# A helical minibinder for a DUF4258 domain-containing protein

The target was a DUF4258 domain-containing protein, or possibly one domain of it. Its site centered on a helical stretch bearing Glu8, His9, Arg11, Leu12, Arg13, Lys15, Val16 and Arg17. It also took in helical Lys81 and Arg85 and loop residues Ala39, Glu40 and Arg90.

Target sequence: MSKVTYTEHLRLRLKVRKIPKEYPAKIYENPEQNFFDNAEQRRIAVKKLYYNKKMRNMMIVYDENDGFAEIVTIHPISDEKIVNRVISGRWIKNE

Starting binder, 87 residues: NRLRRIRRRLRRVRRRIRETRFDIRETIKYLRQQRRKYRRRGNGKMTKAEREDDEEVLRHLRRYYIELQELEEEEAALEEEEAALAA

The predicted pose of the binder on its target:
Amino acid sequence: MSKVTYTEHLRLRLKVRKIPKEYPAKIYENPEQNFFDNAEQRRIAVKKLYYNKKMRNMMIVYDENDGFAEIVTIHPISDEKIVNRVISGRWIKNE
Amino acid sequence: NRLRRIRRRLRRVRRRIRETRFDIRETIKYLRQQRRKYRRRGNGKMTKAEREDDEEVLRHLRRYYIELQELEEEEAALEEEEAALAA
Repeated sequence: MSKVTYTEHLRLRLKVRKIPKEYPAKIYENPEQNFFDNAEQRRIAVKKLYYNKKMRNMMIVYDENDGFAEIVTIHPISDEKIVNRVISGRWIKNE
Repeated sequence: NRLRRIRRRLRRVRRRIRETRFDIRETIKYLRQQRRKYRRRGNGKMTKAEREDDEEVLRHLRRYYIELQELEEEEAALEEEEAALAA
């Protein structure tokens, strides 16, 4: 069973930007899209969640090792940016 | 080649500078909003939990300023190297 932790940076971002505390774990546990960021060598998960008055793609960046996951950051991302990152080859889709 | 590598690094550093400045602004905004809430409650005193939150946020803000300074120093060094290679 993978154990999920939040970095101190992520905890601050959730607080400062008023993102629900459960969102990073929700995205990690039940993602709608998964990618590998070839430039940063980090894992990406995306899920549509309610944020700032509408449904938005919310992405997380995380590391995963030996059944342990550390979520590093969260922010909204547009469909257009996701497409551009895949087309450029920066993000590799791996759902 | 070396010049292409320096220019690629400059773009990355400049992106990180913009992101760090944005994070600083959002953190200051949060801090001001929270401090206004404490004042509106009528007695003007922070609870222990509120004081701890304020100190934690200030700690992160200081880390952001340190990171920004390091990035700006890296940018300046890369710009100097770029100019030397372009001459």

All structures were computed rather than measured, so every effect on binding is a prediction. Mutations always refer to the binder.

## Along the target helix, from Glu8 to Arg17

Trial 1 made p.Glu56Tyr/p.Val57Phe in the binder's second helix. Glu56 formed a salt bridge with target Lys15 but sat near the like-charged Glu8, while Val57 grazed Leu12 and Lys15. The complex was predicted to bind far less tightly than the starting design. No reliable binding arrangement emerged, perhaps because the aromatic rings crowded the target helix.

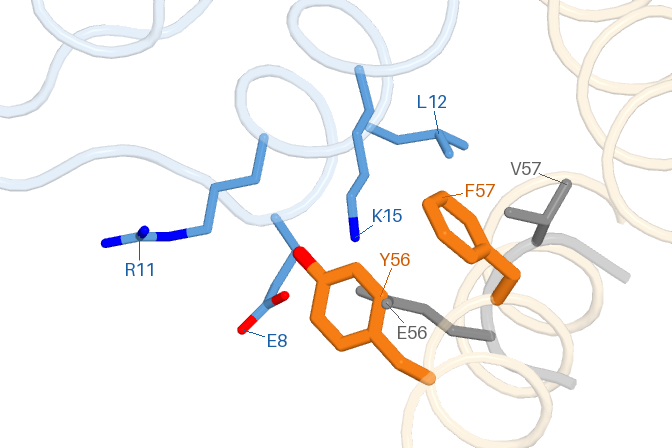
Close-up of p.Glu56Tyr/p.Val57Phe with target Glu8, Arg11, Leu12 and Lys15, showing old side chains in gray, new ones in orange and target residues in blue. These views use one predicted model apiece and draw its polar contacts as dashes; the description keeps to bonds found in a majority of the models.

Trial 2, p.Glu56Met/p.Val57Arg, replaced the same Lys15 partner and its lightly touching neighbor. The predicted verdict was strongly unfavorable, again without a dependable placement. Both trials had enlarged position 57, suggesting limited room there, although neither separated it from position 56.

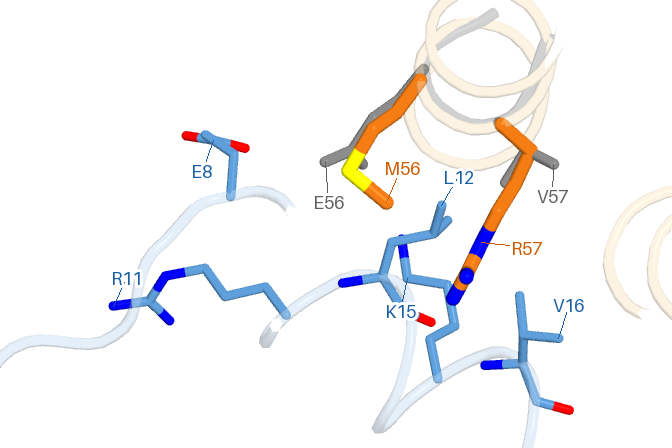
The p.Glu56Met/p.Val57Arg variant overlaid on the earlier design's pose, with target Glu8, Arg11, Leu12, Lys15 and Val16.

Trial 3 was p.Thr27Ile/p.Tyr30Glu/p.Tyr64Gln. In the first helix, Thr27 brushed target Val16 and Tyr30 rested on Lys15 and Val16. In the second, Tyr64 hydrogen-bonded to His9 and lay against His9 and Leu12. The variant was flagged for a large predicted affinity loss. Its position was uncertain, plausibly because polar side chains replaced the rings covering the target's nonpolar surface.

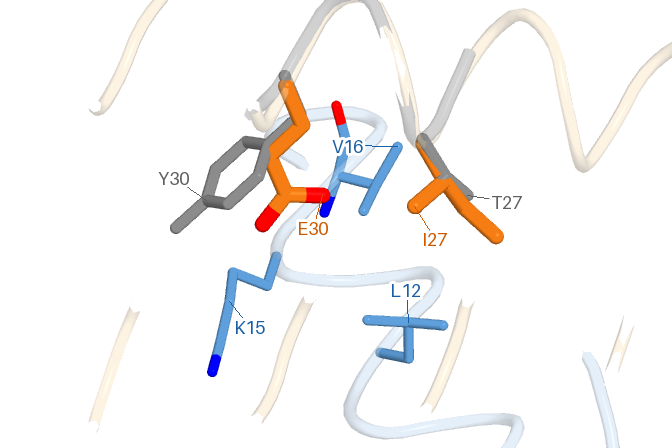
The p.Thr27Ile and p.Tyr30Glu mutations overlaid on the earlier design's pose, with target Leu12, Lys15 and Val16.

Trial 4, p.Phe22Ala/p.Asp23Gln, altered the first helix, where Phe22 leaned on target Arg17 and Asp23 formed salt bridges with Arg13 and Arg17. The variant modeled as a severely compromised binder, with no trustworthy pose. Lost packing, lost charge pairing or both could have been responsible.

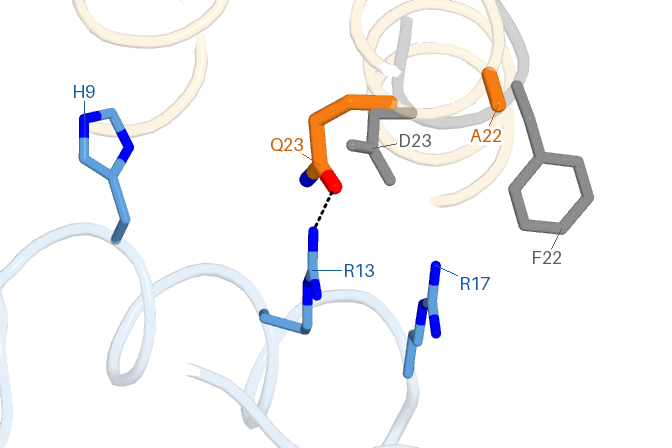
Close-up of p.Phe22Ala/p.Asp23Gln with target His9, Arg13 and Arg17.

Trial 5 introduced p.Glu26Arg/p.Asp53Asn. Glu26, in the first helix, only skimmed target Val16, while Asp53, in the second, paired with Lys15. The mutant was classed as sharply reducing predicted affinity and could not be placed with confidence. Trading acids for a basic and a neutral residue probably suited this positively charged surface poorly.

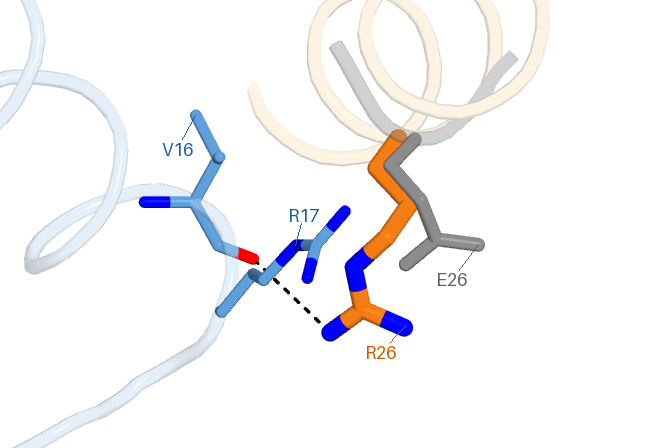
Close-up of p.Glu26Arg with target Val16 and Arg17.

Trial 6 examined p.Gln34Glu/p.Glu56Leu. Gln34, in the first helix, had no lasting target contact, and Glu56 lay between the attraction of Lys15 and the repulsion of Glu8. Predicted binding was greatly enhanced, and this became the best design so far. Leu56 packed against target Glu8, which also gained a salt bridge from binder Arg59 and a hydrogen bond from His60. Val57 settled onto target Leu12 as Tyr64 left it. Since Glu34 made no steady contact, relief of the repulsion at Glu8 seemed the likeliest explanation, though it was not isolated.

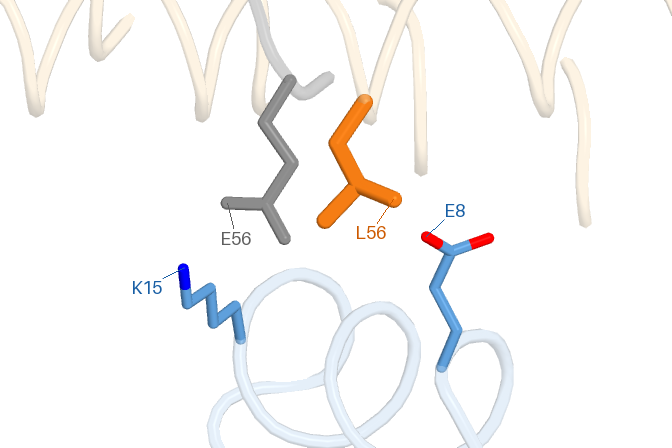
Close-up of p.Glu56Leu with target Glu8 and Lys15.

## Position 30 and the binder's periphery

Trial 7 made p.Tyr30Trp/p.Lys48Ala. Tyr30 covered target Lys15 and Val16, whereas Lys48, in the second helix, had no stable partner on the target. The complex was predicted to bind less tightly than the best design so far. Trp30 kept its packing on Val16 but not Lys15, although binder Asp53 now packed on Lys15 and Tyr64 on Leu12. The larger ring may have fitted these surroundings less well.

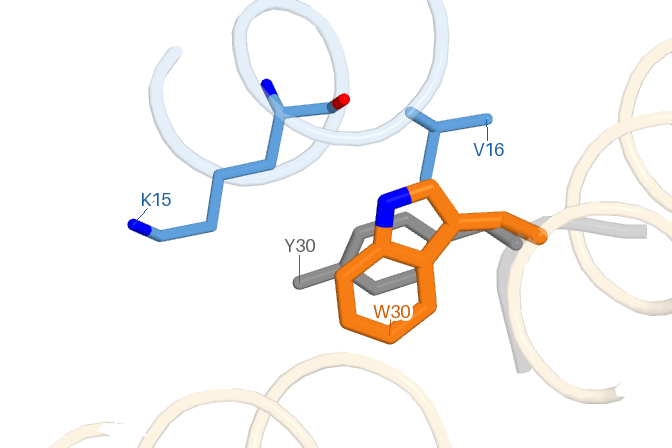
Close-up of p.Tyr30Trp with target Lys15 and Val16.

Trial 8, p.Arg12Ile/p.Tyr30Trp, replaced the same tyrosine along with Arg12, a first-helix residue then without steady target contact. The predicted verdict was unfavorable. Trp30 hydrogen-bonded to the backbone of target Lys15 and packed on Val16, while Asp53 and Tyr64 gained the same contacts as in trial 7. The shared tryptophan was the probable cause of both setbacks.

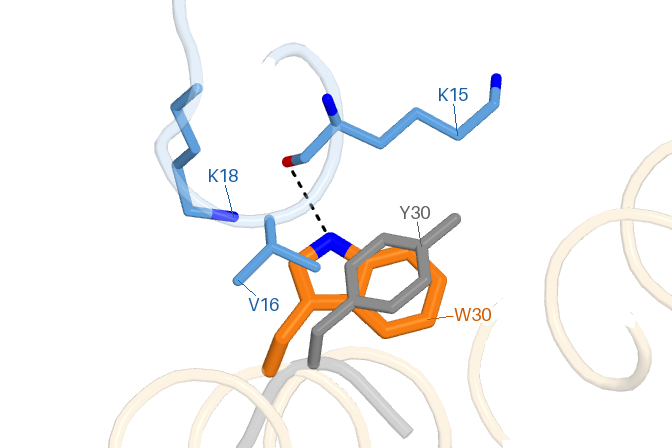
Close-up of p.Tyr30Trp with target Lys15, Val16 and Lys18.

Trial 9 combined p.Arg12Ile/p.Thr47Ser, the latter in a binder loop. Neither original residue consistently touched the target. Predicted affinity was about unchanged, and the variant was not carried forward. The replacements also made no lasting contact, which supported attributing the loss in trial 8 to Trp30.

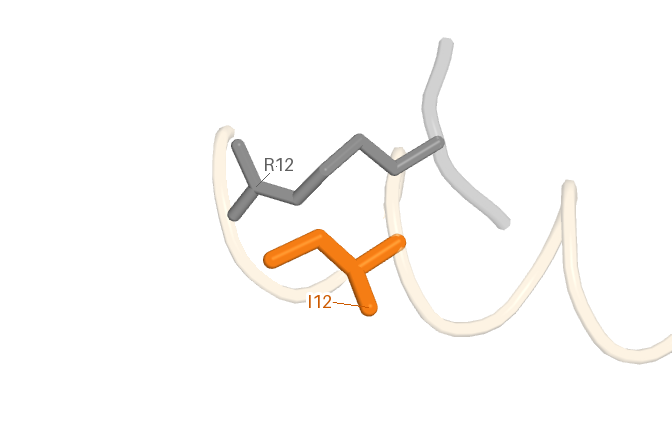
Close-up of p.Arg12Ile, with no target residue near enough to be drawn.

## Around target His9, Leu12 and Val16

Trial 10 was p.Tyr30Trp/p.Val57Ala/p.His60Met. Tyr30 lay on target Lys15 and Val16, Val57 on Leu12, and His60 on His9 and Leu12 while hydrogen-bonding to Glu8. The variant modeled as an improved binder and became the best design so far. Met60 spread across Glu8, His9 and Leu12, Ala57 only grazed Leu12, and Trp30 now covered both Lys15 and Val16. Binder Asp53 added packing on Lys15, Leu56 reached Arg11, and Arg15 formed a salt bridge with Glu40. The small alanine and flexible methionine may have let the tryptophan settle, but no single mutation could be credited.

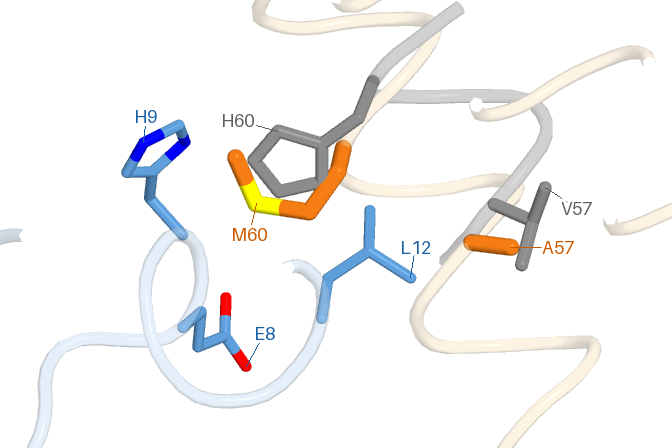
Close-up of p.Val57Ala and p.His60Met with target Glu8, His9 and Leu12.

Trial 11 introduced p.Thr27Ser/p.Met60Leu. Thr27 lightly touched target Leu12, and Met60 spanned Glu8, His9 and Leu12. The mutant was classed as strongly reducing predicted affinity, and no credible pose was found. Branched leucine may have lacked methionine's reach, although losing the threonine's methyl group could also have mattered.

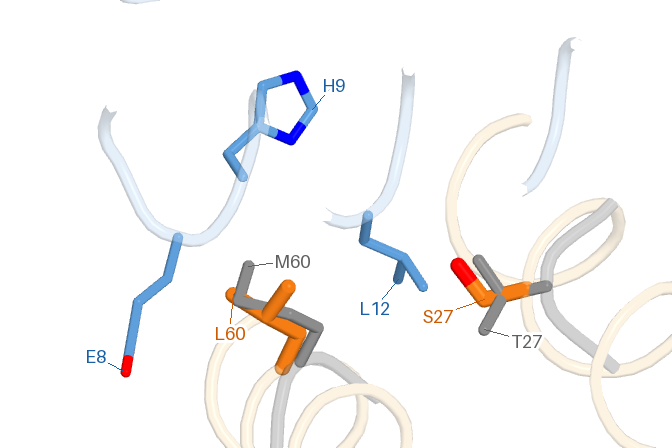
Close-up of p.Thr27Ser/p.Met60Leu with target Glu8, His9 and Leu12.

Trial 12 examined p.Trp30Tyr/p.Met60Gln, replacing the ring over target Lys15 and Val16 and the chain across Glu8, His9 and Leu12. Predicted binding was greatly diminished. Tyr30 packed on Leu12, Lys15 and Val16, while Gln60 kept His9 and Leu12 but lost Glu8. A polar amide against Leu12 may have been costly, though the return to tyrosine could have contributed.

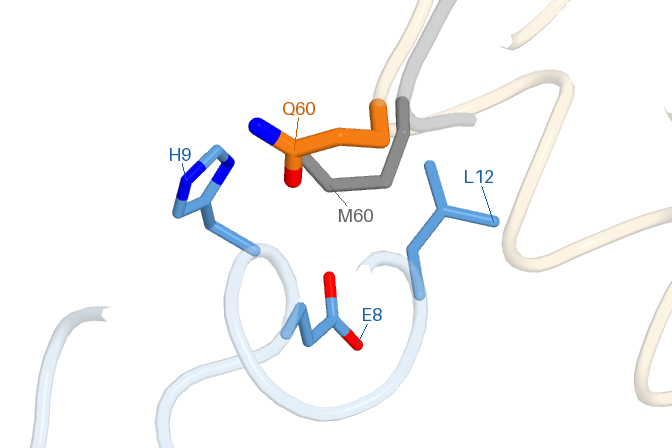
Close-up of p.Met60Gln with target Glu8, His9 and Leu12.

## The charged flanks and the second helix

Trial 13 made p.Arg15Glu/p.Asn43Gly/p.Glu67Lys. Binder Arg15, in the first helix, paired with target Glu40 but sat near the like-charged Arg90. Loop residue Asn43 and second-helix Glu67 had no steady target contacts. The complex was predicted to bind more tightly and became the best design so far. Glu15 formed a salt bridge with target Arg85, while Gly43 and Lys67 stayed out of contact. An acid probably matched this basic patch better, though the other mutations could have acted through the binder's fold.

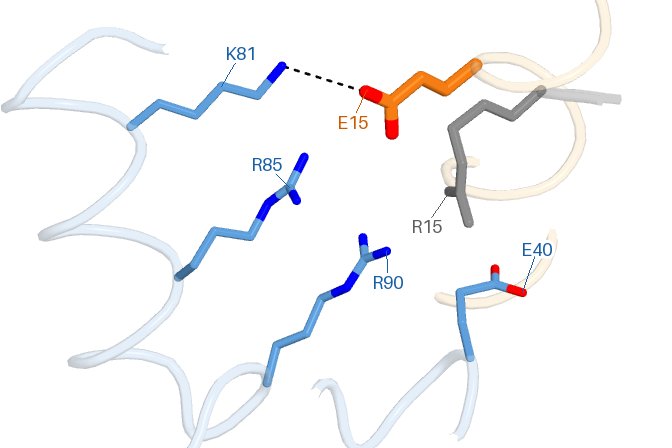
Close-up of p.Arg15Glu with target Glu40, Lys81, Arg85 and Arg90.

Trial 14 was p.Met60Glu/p.Tyr64Arg. Met60 covered target Glu8, His9 and Leu12, and Tyr64 both packed on and hydrogen-bonded to His9. The predicted verdict was strongly unfavorable. Glu60 hydrogen-bonded to His9 and still lay on His9 and Leu12, but Arg64 scarcely reached His9. Binder Trp30 and Ala57 gained packing on Leu12, and Arg16 paired with Glu40. These gains apparently could not offset losing the ring and placing an acid near Glu8 and Leu12.

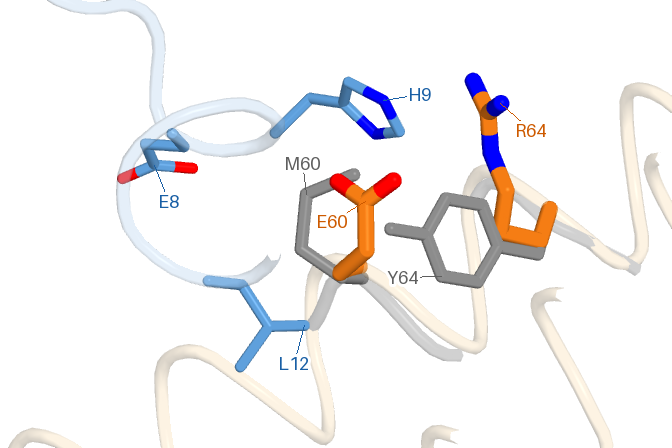
Close-up of p.Met60Glu/p.Tyr64Arg with target Glu8, His9 and Leu12.

Trial 15, p.Arg16Asn/p.Phe22Ala, changed the first helix, where Arg16 brushed target Glu40 and Phe22 rested on Arg17. The variant was flagged for a predicted affinity gain and became the best design so far. Asn16 still only brushed Glu40 and Ala22 made no lasting contact, but binder Glu26 gained a salt bridge with Arg17. Removing the ring may have freed Arg17 to pair. This also pointed to the loss of Asp23 as the problem in trial 4, although the background had since changed.

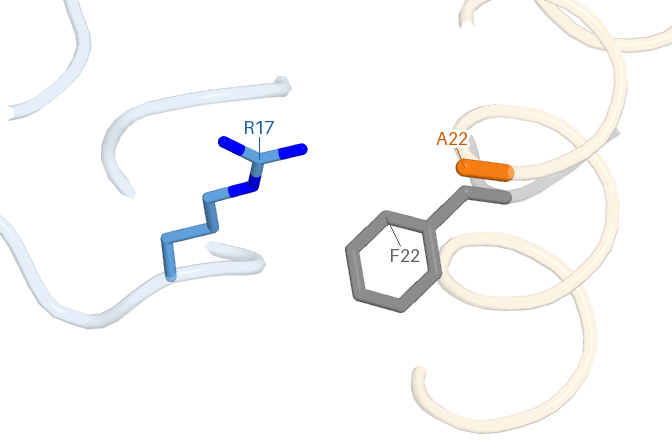
Close-up of p.Phe22Ala with target Arg17.

Trial 16 introduced p.Glu26Asp/p.Leu56Ile. Glu26 paired with target Arg17, and Leu56 packed on Glu8, Arg11 and Leu12. The variant modeled as a much weaker binder. Asp26 kept the salt bridge, but Ile56 lost Arg11. Binder Arg63 lost its salt bridge with Glu8, while Arg59 no longer sat near the like-charged Arg11. Isoleucine's branching close to the backbone may have disturbed the fit, though these modest shifts did not fully explain so large a loss.

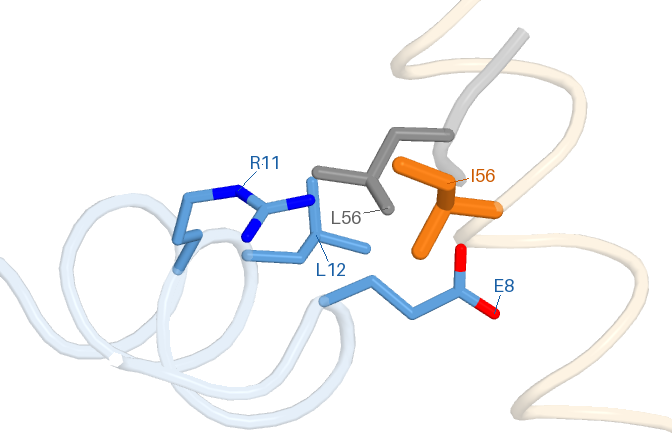
Close-up of p.Leu56Ile with target Glu8, Arg11 and Leu12.

## What this target wants from a binder

The best design overall came from trial 15 and carried the mutations of trials 6, 10, 13 and 15. It was predicted to bind far better than the start, with a confidently modeled interface.

Final binder: NRLRRIRRRLRRVRENIRETRADIRETIKWLRQERRKYRRRGGGKMTKAEREDDELALRMLRRYYIKLQELEEEEAALEEEEAALAA

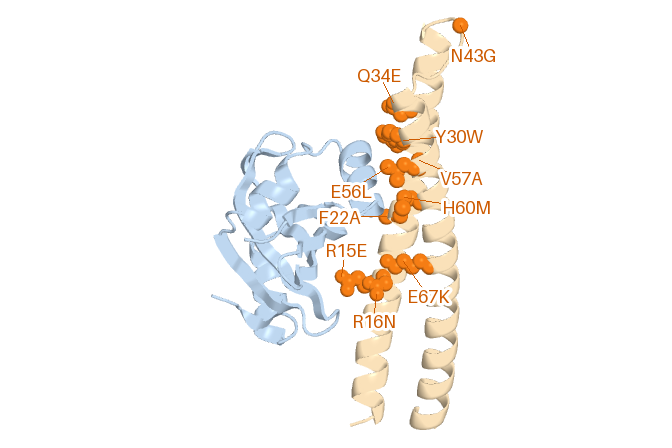
The whole final complex, with the target in pale blue, the binder in pale orange and side chains differing from the start as orange spheres.

The predictions favored a largely nonpolar center. Binder Leu56 covered target Glu8, Arg11 and Leu12, Met60 spanned Glu8, His9 and Leu12, and Thr27 packed on Leu12. Tyr64 offered His9 a ring and a hydrogen bond. Trp30 covered Lys15 and Val16, but was favored only alongside Ala57 and Met60.

Around this center, they favored complementary charges. Binder Glu15 paired with target Arg85 and Arg90, Asp23 with Arg13, Glu26 with Arg17, and Asp53 with Lys15. Binder Arg59 and Arg63 paired with Glu8. Arg12, dispensable in trial 9, ended up packing on Ala39 and pairing with Glu40.

The predictions argued against acids near target Glu8, bulk at binder position 57, removing the acids at 23, 26 and 53, and giving up the rings at 30 and 64. Even conservative replacements of Leu56 or Met60 appeared in much poorer variants. Since every trial combined mutations, these preferences remained inferences about side chains working together.